# Nanobody design against the bacterial UPF0235 protein ENJ37_09840

An arginine on a helix of the target, UPF0235 protein ENJ37_09840, marks this site: two of the starting nanobody's binding loops meet on it, and a glycine-rich tail begins just beyond it.

Target sequence: MAAVLRDADGGVVVTVRVRPRSSRDSVDGASDGALRVRIAAAPVDGGANRRLVDFIASVLGVRRSQVELAGGPRSRTKRLYVRGLTAGEAARRLGLERGGGSREGGGS

Starting nanobody: QVQLQESGGGLVQAGGSLRLSCAASGTFGNIVEMGWYRQAPGKERELVASITLIGRTNYADSVKGRFTISRDNAKNTVYLQMNSLKPEDTAVYYCAVRVPARPPGEPYFDYWGQGTQVTVSS

Backbone model:
Amino acid sequence: MAAVLRDADGGVVVTVRVRPRSSRDSVDGASDGALRVRIAAAPVDGGANRRLVDFIASVLGVRRSQVELAGGPRSRTKRLYVRGLTAGEAARRLGLERGGGSREGGGS
Amino acid sequence: QVQLQESGGGLVQAGGSLRLSCAASGTFGNIVEMGWYRQAPGKERELVASITLIGRTNYADSVKGRFTISRDNAKNTVYLQMNSLKPEDTAVYYCAVRVPARPPGEPYFDYWGQGTQVTVSS
């Protein structure tokens, strides 16, 4: 099975399958080796790609400048390169693996 | 920072159903995990159910087959459908969310709702 995330020098490659023309940007899940996302952009060339990059940066908690489209600009399946993030940390931030911290007990 | 708005608690007879909701708002990029915890008088708070951004779920053994957790990522809202309720389910139910800190590598932040009472009478 192809992995949603692949380590690359200095960062991670994220495979994303995009559904445009949605009411909001959101993550739908992960399957078939891709993170499935909805993007609130018209299905015109370029607009959805720019919005996707912004959205993924926000989801992963990195700066927009750390994210670039690495492949598939005209495809619904895209590859994004994210600098300064390991595959493990990206997996935790996406809920693909359990986070590292324990839950705080007795929270009010 | 995150604000949580819980709803759906109340009094119900054994065998009945309730649906809890918790909507998250505020400044955050993502909610990695959302869930429900409960605390009965004289007991420790325990996990009831949790669900991750991509839909992976975890349930306490005591609620499996009776409770269903779901989330709507576009609305940042988590739901707990509670069926076949028992007096033992009586507790304060708390919504909890986990949000990644920035920059990457920092600890996660956990936020908690104020709790909603669920009372199941025989």

Numbering is sequential along each chain, without an antibody scheme. The arginine is target R93, contacted by the binder's CDR1 and CDR3 loops, while CDR2 lies against target V27, G29, A30 and L94 through L96. All structures and binding changes here are computed rather than measured. Each variant makes replacements in the incumbent, the best binder so far.

1. Here is the takeaway for Y to F at position 108: predicted binding improves. In CDR3, tyrosine only grazes target R92, R93, G99 and G100. Phenylalanine packs against both arginines, and its backbone hydrogen-bonds to those of target G101 and R103. The loop's backbone also gains bonds to target R93 and E89. Losing the hydroxyl plausibly lets the ring settle against the helix. This variant becomes the incumbent.

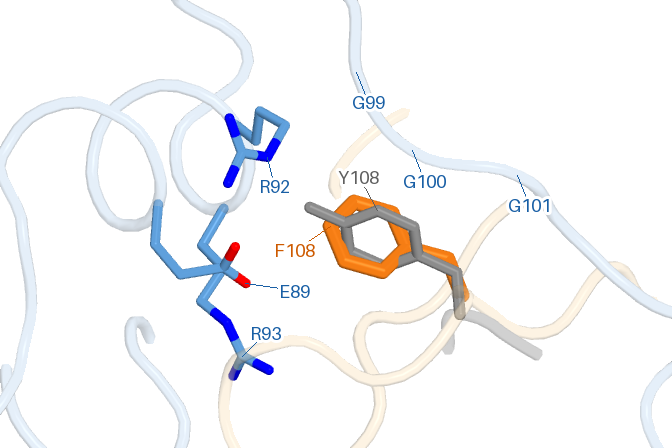
Y to F at position 108, with the old side chain gray, the new one orange and target residues, including R92 and R93, blue. In every panel, a dashed line is a polar contact in that particular model; the description keeps to bonds found in a majority of the models.

2. The variant with F to I at position 109 is predicted to bind about as well. This CDR3 residue keeps its contact with target R103 but leaves target G105, suggesting that the ring is dispensable. The salt bridge from binder E106 to target R103 also disappears. The incumbent stays.

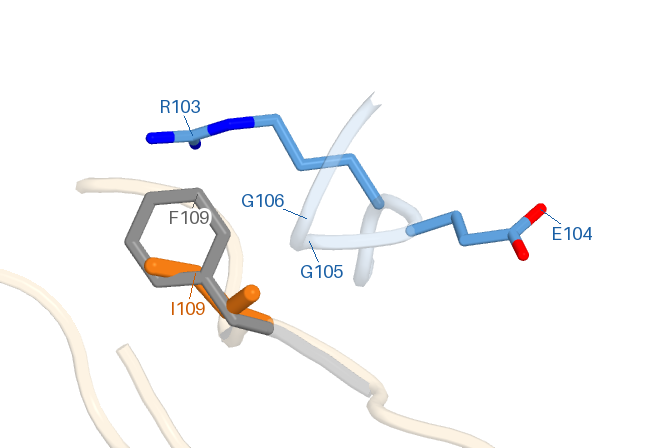
F to I at position 109, with target R103 through G106.

3. Against the incumbent, T to S at position 52 ranks about equally for predicted binding. Both CDR2 residues rest on target G95 and hydrogen-bond to its backbone, so threonine's extra methyl seems to add little. Threonine is retained.

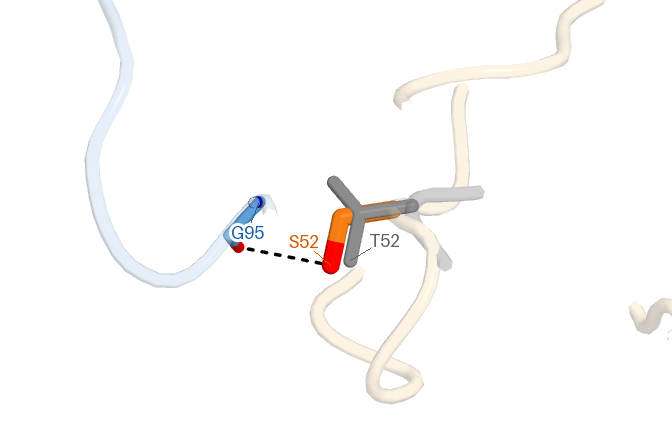
T to S at position 52, with target G95.

4. With N to V at position 30, the nanobody is expected to bind far less tightly. In CDR1, asparagine hydrogen-bonds to the backbone of target V59 and R93. Valine still touches V59 but has no polar group to make those bonds, which probably explains much of the loss. Binder R56 also loses its bond to target L96. The variant is discarded.

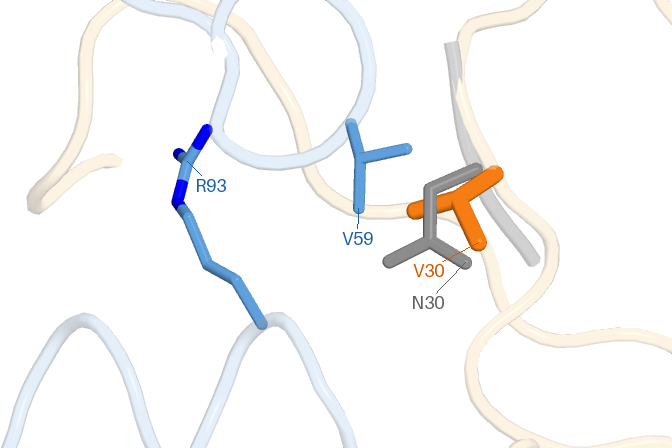
N to V at position 30, with target V59 and R93.

5. For T to L at position 52 plus Y to T at position 111, the computed verdict is detrimental. Leucine, lacking a hydroxyl, gives up the bond to target G95 and lies against target E97 and R98. In CDR3, the shorter threonine hardly reaches target G105, where tyrosine rests. Either replacement could be responsible, and neither is kept.

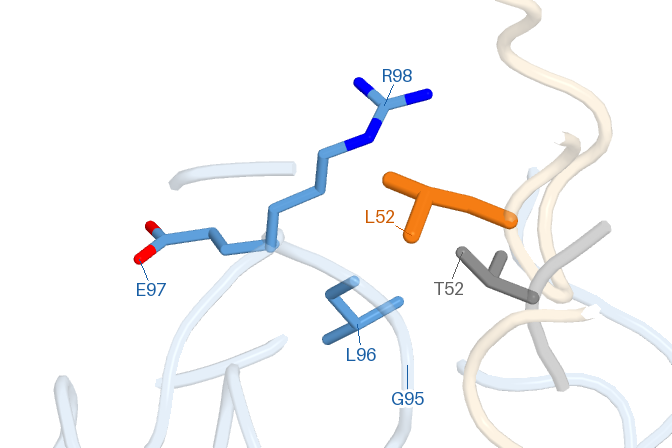
T to L at position 52, with target G95 through R98.

6. The takeaway for R to V at position 102 is that predicted binding holds steady. This CDR3 arginine merely brushes target G61 and R93, so there is apparently little to lose. Valine sits more closely on G61 without a net benefit, and the incumbent stands.

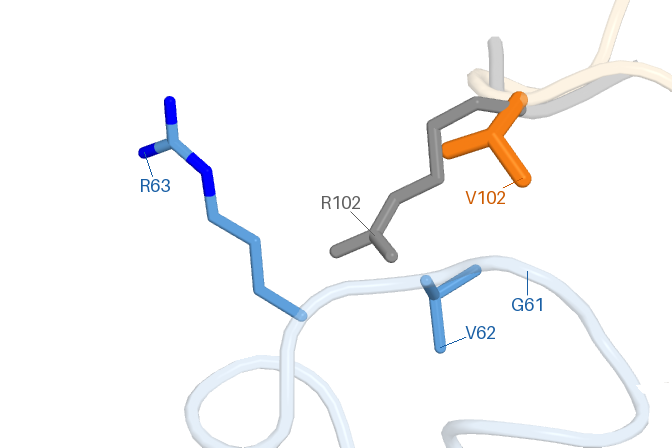
R to V at position 102, with target G61, V62 and R63.

7. The variant with V to N at position 32 and P to D at position 107 binds far worse in the model. In CDR1, asparagine trades packing against target R93 and L94 for bonds to the backbone of target R92 and R93. In CDR3, aspartate leaves target S102 for a salt bridge with target R103, while the loop loses backbone bonds to target R93 and E89. The new polar contacts may not repay the lost packing and proline rigidity. Both replacements are dropped.

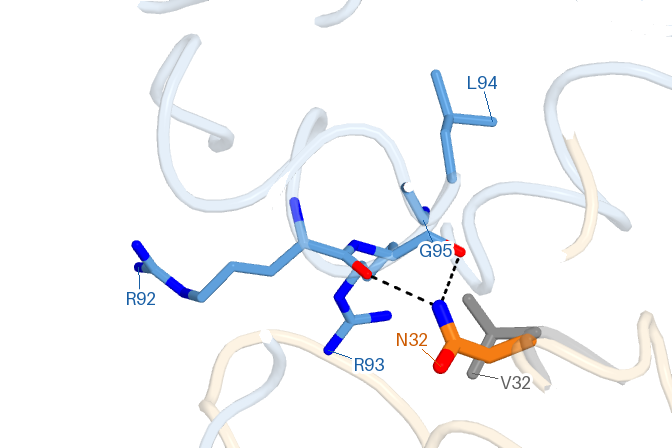
V to N at position 32, with target R92 through G95.

8. Compared with the incumbent, P to L at position 104 with D to G at position 110 ranks far lower for predicted binding. Leucine keeps target L85 but exchanges target E89 for R93. Glycine preserves the backbone pairing with target R103 and G105 but loses the bond to target S102. Both replacements could loosen CDR3, though their effects cannot be separated. The incumbent remains.

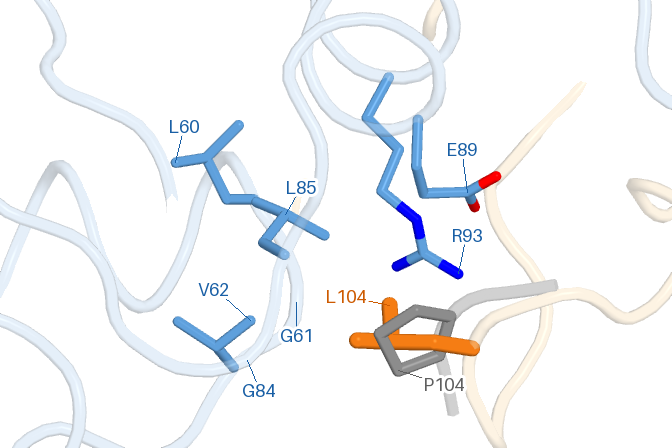
P to L at position 104, with target L85, E89 and R93.

9. With V to L at position 32, the nanobody is predicted to bind far less tightly. Valine fits against target R93 and L94, whereas the leucine variant cannot be placed reliably, leaving no new contacts to interpret. The space may be too tight for a longer side chain. Valine stays.

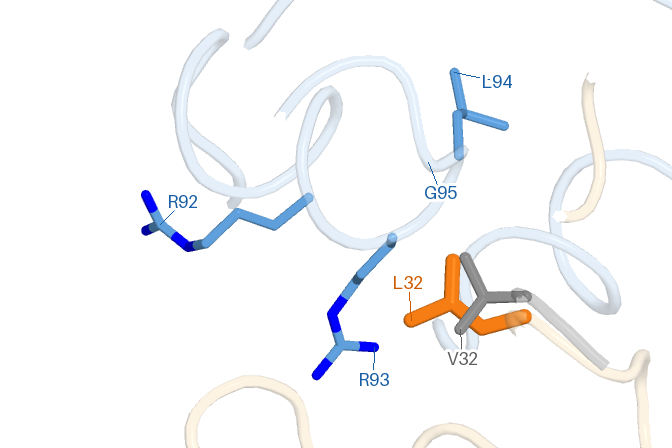
V to L at position 32, with target R93 and L94.

10. The modelled verdict on R to W at position 56 is unfavorable. The CDR2 arginine hydrogen-bonds to the backbone of target L96; tryptophan instead leans on target R98 and R103. The binder shifts, and CDR3 loses bonds to target E89 and G101, suggesting that accommodating the ring disturbs other contacts. Arginine is kept.

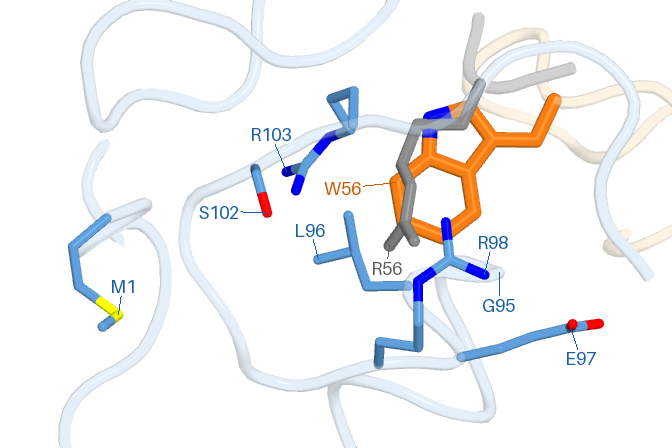
R to W at position 56, with target L96, R98 and R103.

11. Take R to K at position 56, R to Y at position 102, P to D at position 107 and Y to K at position 111 together: predicted binding deteriorates sharply. Tyrosine meets target G61, but positions 56, 107 and 111 lose their respective holds on target L96, S102 and G105. Binder N30 also loses its bonds to the target backbone. No single replacement can be blamed, and none carries forward.

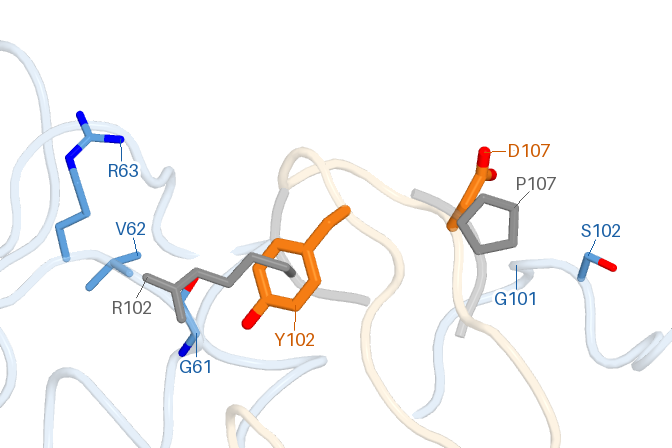
R to Y at position 102 and P to D at position 107, with target G61 and S102.

12. The variant with G to F at position 29 and A to P at position 101 is predicted to bind better. In CDR1, glycine only skims target S58 and V59, while phenylalanine covers target V59, L60 and G61. Proline preserves the backbone bond to target R93 and may stiffen CDR3. Added nonpolar contact is a plausible contributor, though this comparison cannot divide the credit. The pair enters the incumbent.

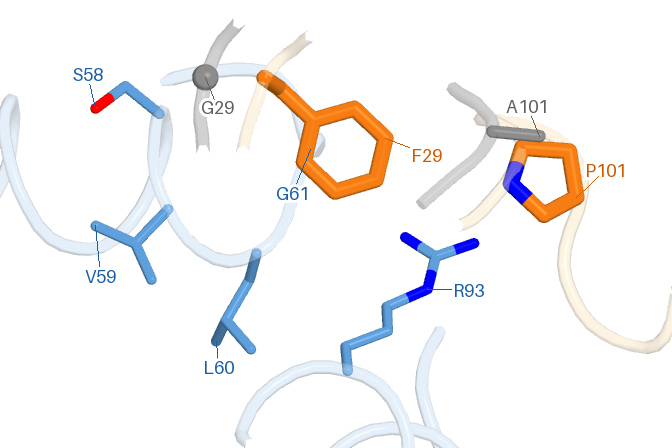
G to F at position 29 and A to P at position 101, with target V59, L60, G61 and R93.

13. Benchmarked against the incumbent, the combination of I to V at position 54, P to V at position 104, F to I at position 109 and D to N at position 110 ranks higher for predicted binding. In CDR2, valine keeps target G29, A30 and L96 but leaves G95. The CDR3 replacements give up contacts with target L85, G105 and S102, respectively. The gain may therefore arise elsewhere: binder R98 now hydrogen-bonds to target S102 and the backbone of target G99, and binder P107 reaches target G101. All four replacements carry forward.

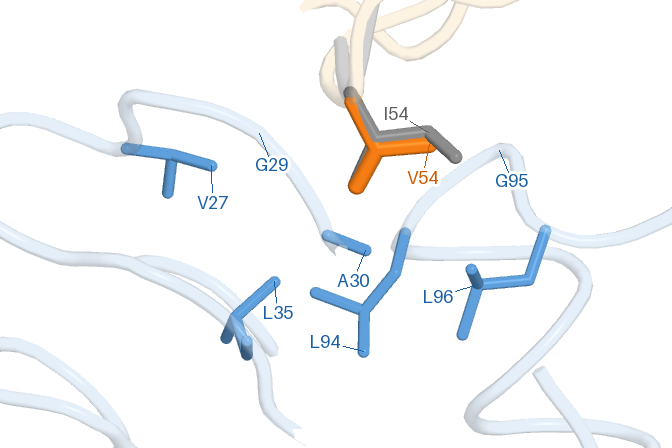
I to V at position 54, with target G29, A30, G95 and L96.

14. With R to W at position 56, now in the updated incumbent, the nanobody is expected to bind less tightly. Tryptophan touches target L96 but forfeits the bond to its backbone. Binder E33 loses its salt bridge to target R98, and binder R98 loses its new hydrogen bonds. Packing again seems a poor substitute for arginine's polar contact, so the incumbent holds.

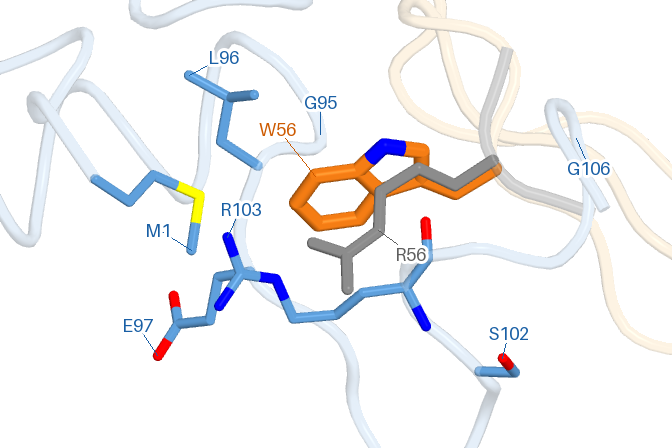
R to W at position 56, with target G95, L96 and E97.

15. For F to V at position 29, the computed verdict is inconsequential. Valine retains target G61 but not V59 or L60, and binder P103 gains a backbone bond to target R93. A smaller nonpolar side chain apparently suffices, although the incumbent keeps phenylalanine.

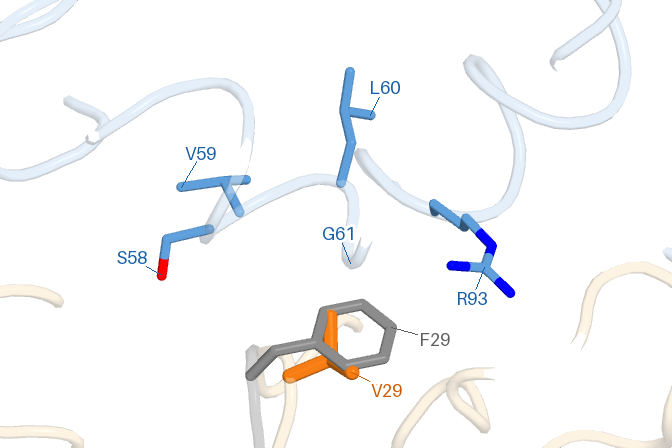
F to V at position 29, with target V59, L60 and G61.

16. Here is the takeaway for F to G at position 29: predicted binding deteriorates. Packing across target V59, L60 and G61 dwindles to a glancing touch on target S58. Because binder P101 is still present, this reversal isolates position 29 and suggests that its side chain contributes in its own right. Phenylalanine stays.

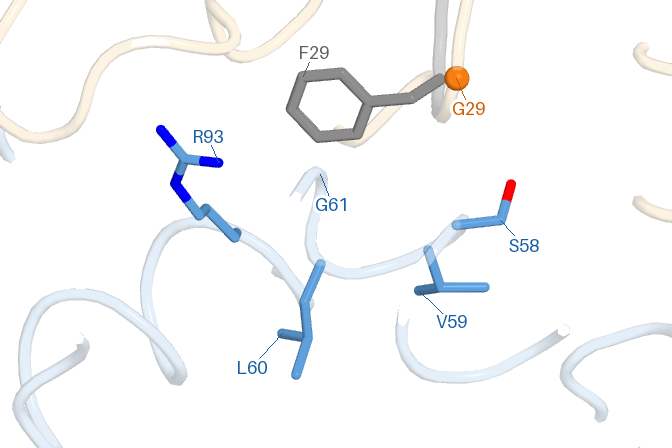
F to G at position 29, with target S58 through G61.

17. The variant with V to E at position 32, V to F at position 54, R to W at position 102 and F to L at position 108 is predicted to bind far worse. In the incumbent, positions 32, 102 and 108 all engage target R93, and position 54 rests on target G29, A30 and L96. The variant has no dependable placement, so contacts cannot explain the result. Earlier variants make position 32 a suspect, without proving it responsible. The incumbent is unchanged.

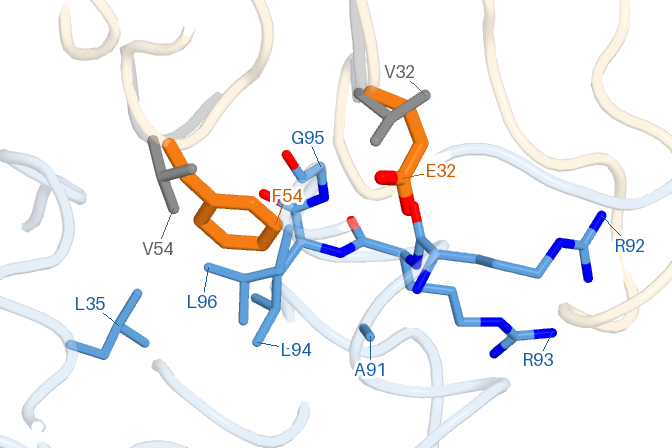
V to F at position 54 and V to E at position 32, laid onto the incumbent's pose, with target L35 and R92 through L96.

The best design overall is variant 13, which has a confidently modelled interface and is predicted to bind far better than the start. Its new residues are F29, V54, P101, V104, F108, I109 and N110.

Final nanobody: QVQLQESGGGLVQAGGSLRLSCAASGTFFNIVEMGWYRQAPGKERELVASITLVGRTNYADSVKGRFTISRDNAKNTVYLQMNSLKPEDTAVYYCAVRVPPRPVGEPFINYWGQGTQVTVSS

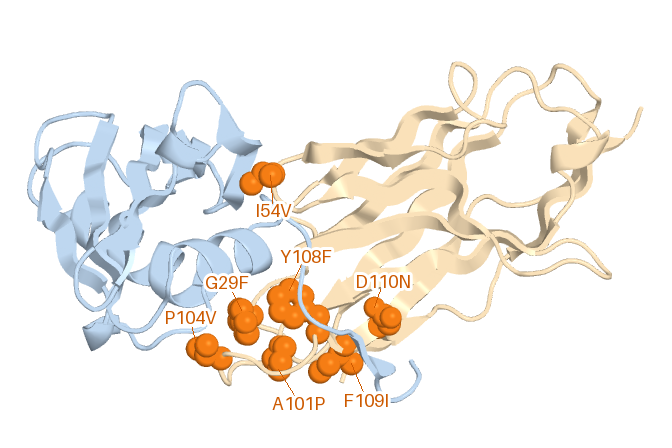
The final complex, with the target pale blue, the binder pale orange and side chains that differ from the start as orange spheres.

The predictions favor a binder that surrounds target R93 and hydrogen-bonds to exposed target backbone. For packing, they favor phenylalanine over tyrosine at binder position 108, compact valine at 32, and a nonpolar side chain such as phenylalanine or valine at 29. For polar contacts, they favor asparagine at 30, a small hydroxyl residue at 52 and arginine at 56, while the binder backbone at 108 and 110 pairs with the target's tail. Binder positions 102 and 109 tolerate valine and isoleucine, respectively, and the salt bridge from binder E106 appears dispensable.

The predictions argue against glycine at binder position 29, valine at 30, leucine at 32 and tryptophan at 56. Polar residues at 32, leucine at 52 and replacements that may loosen CDR3 also warrant caution, although that evidence comes only from combined replacements.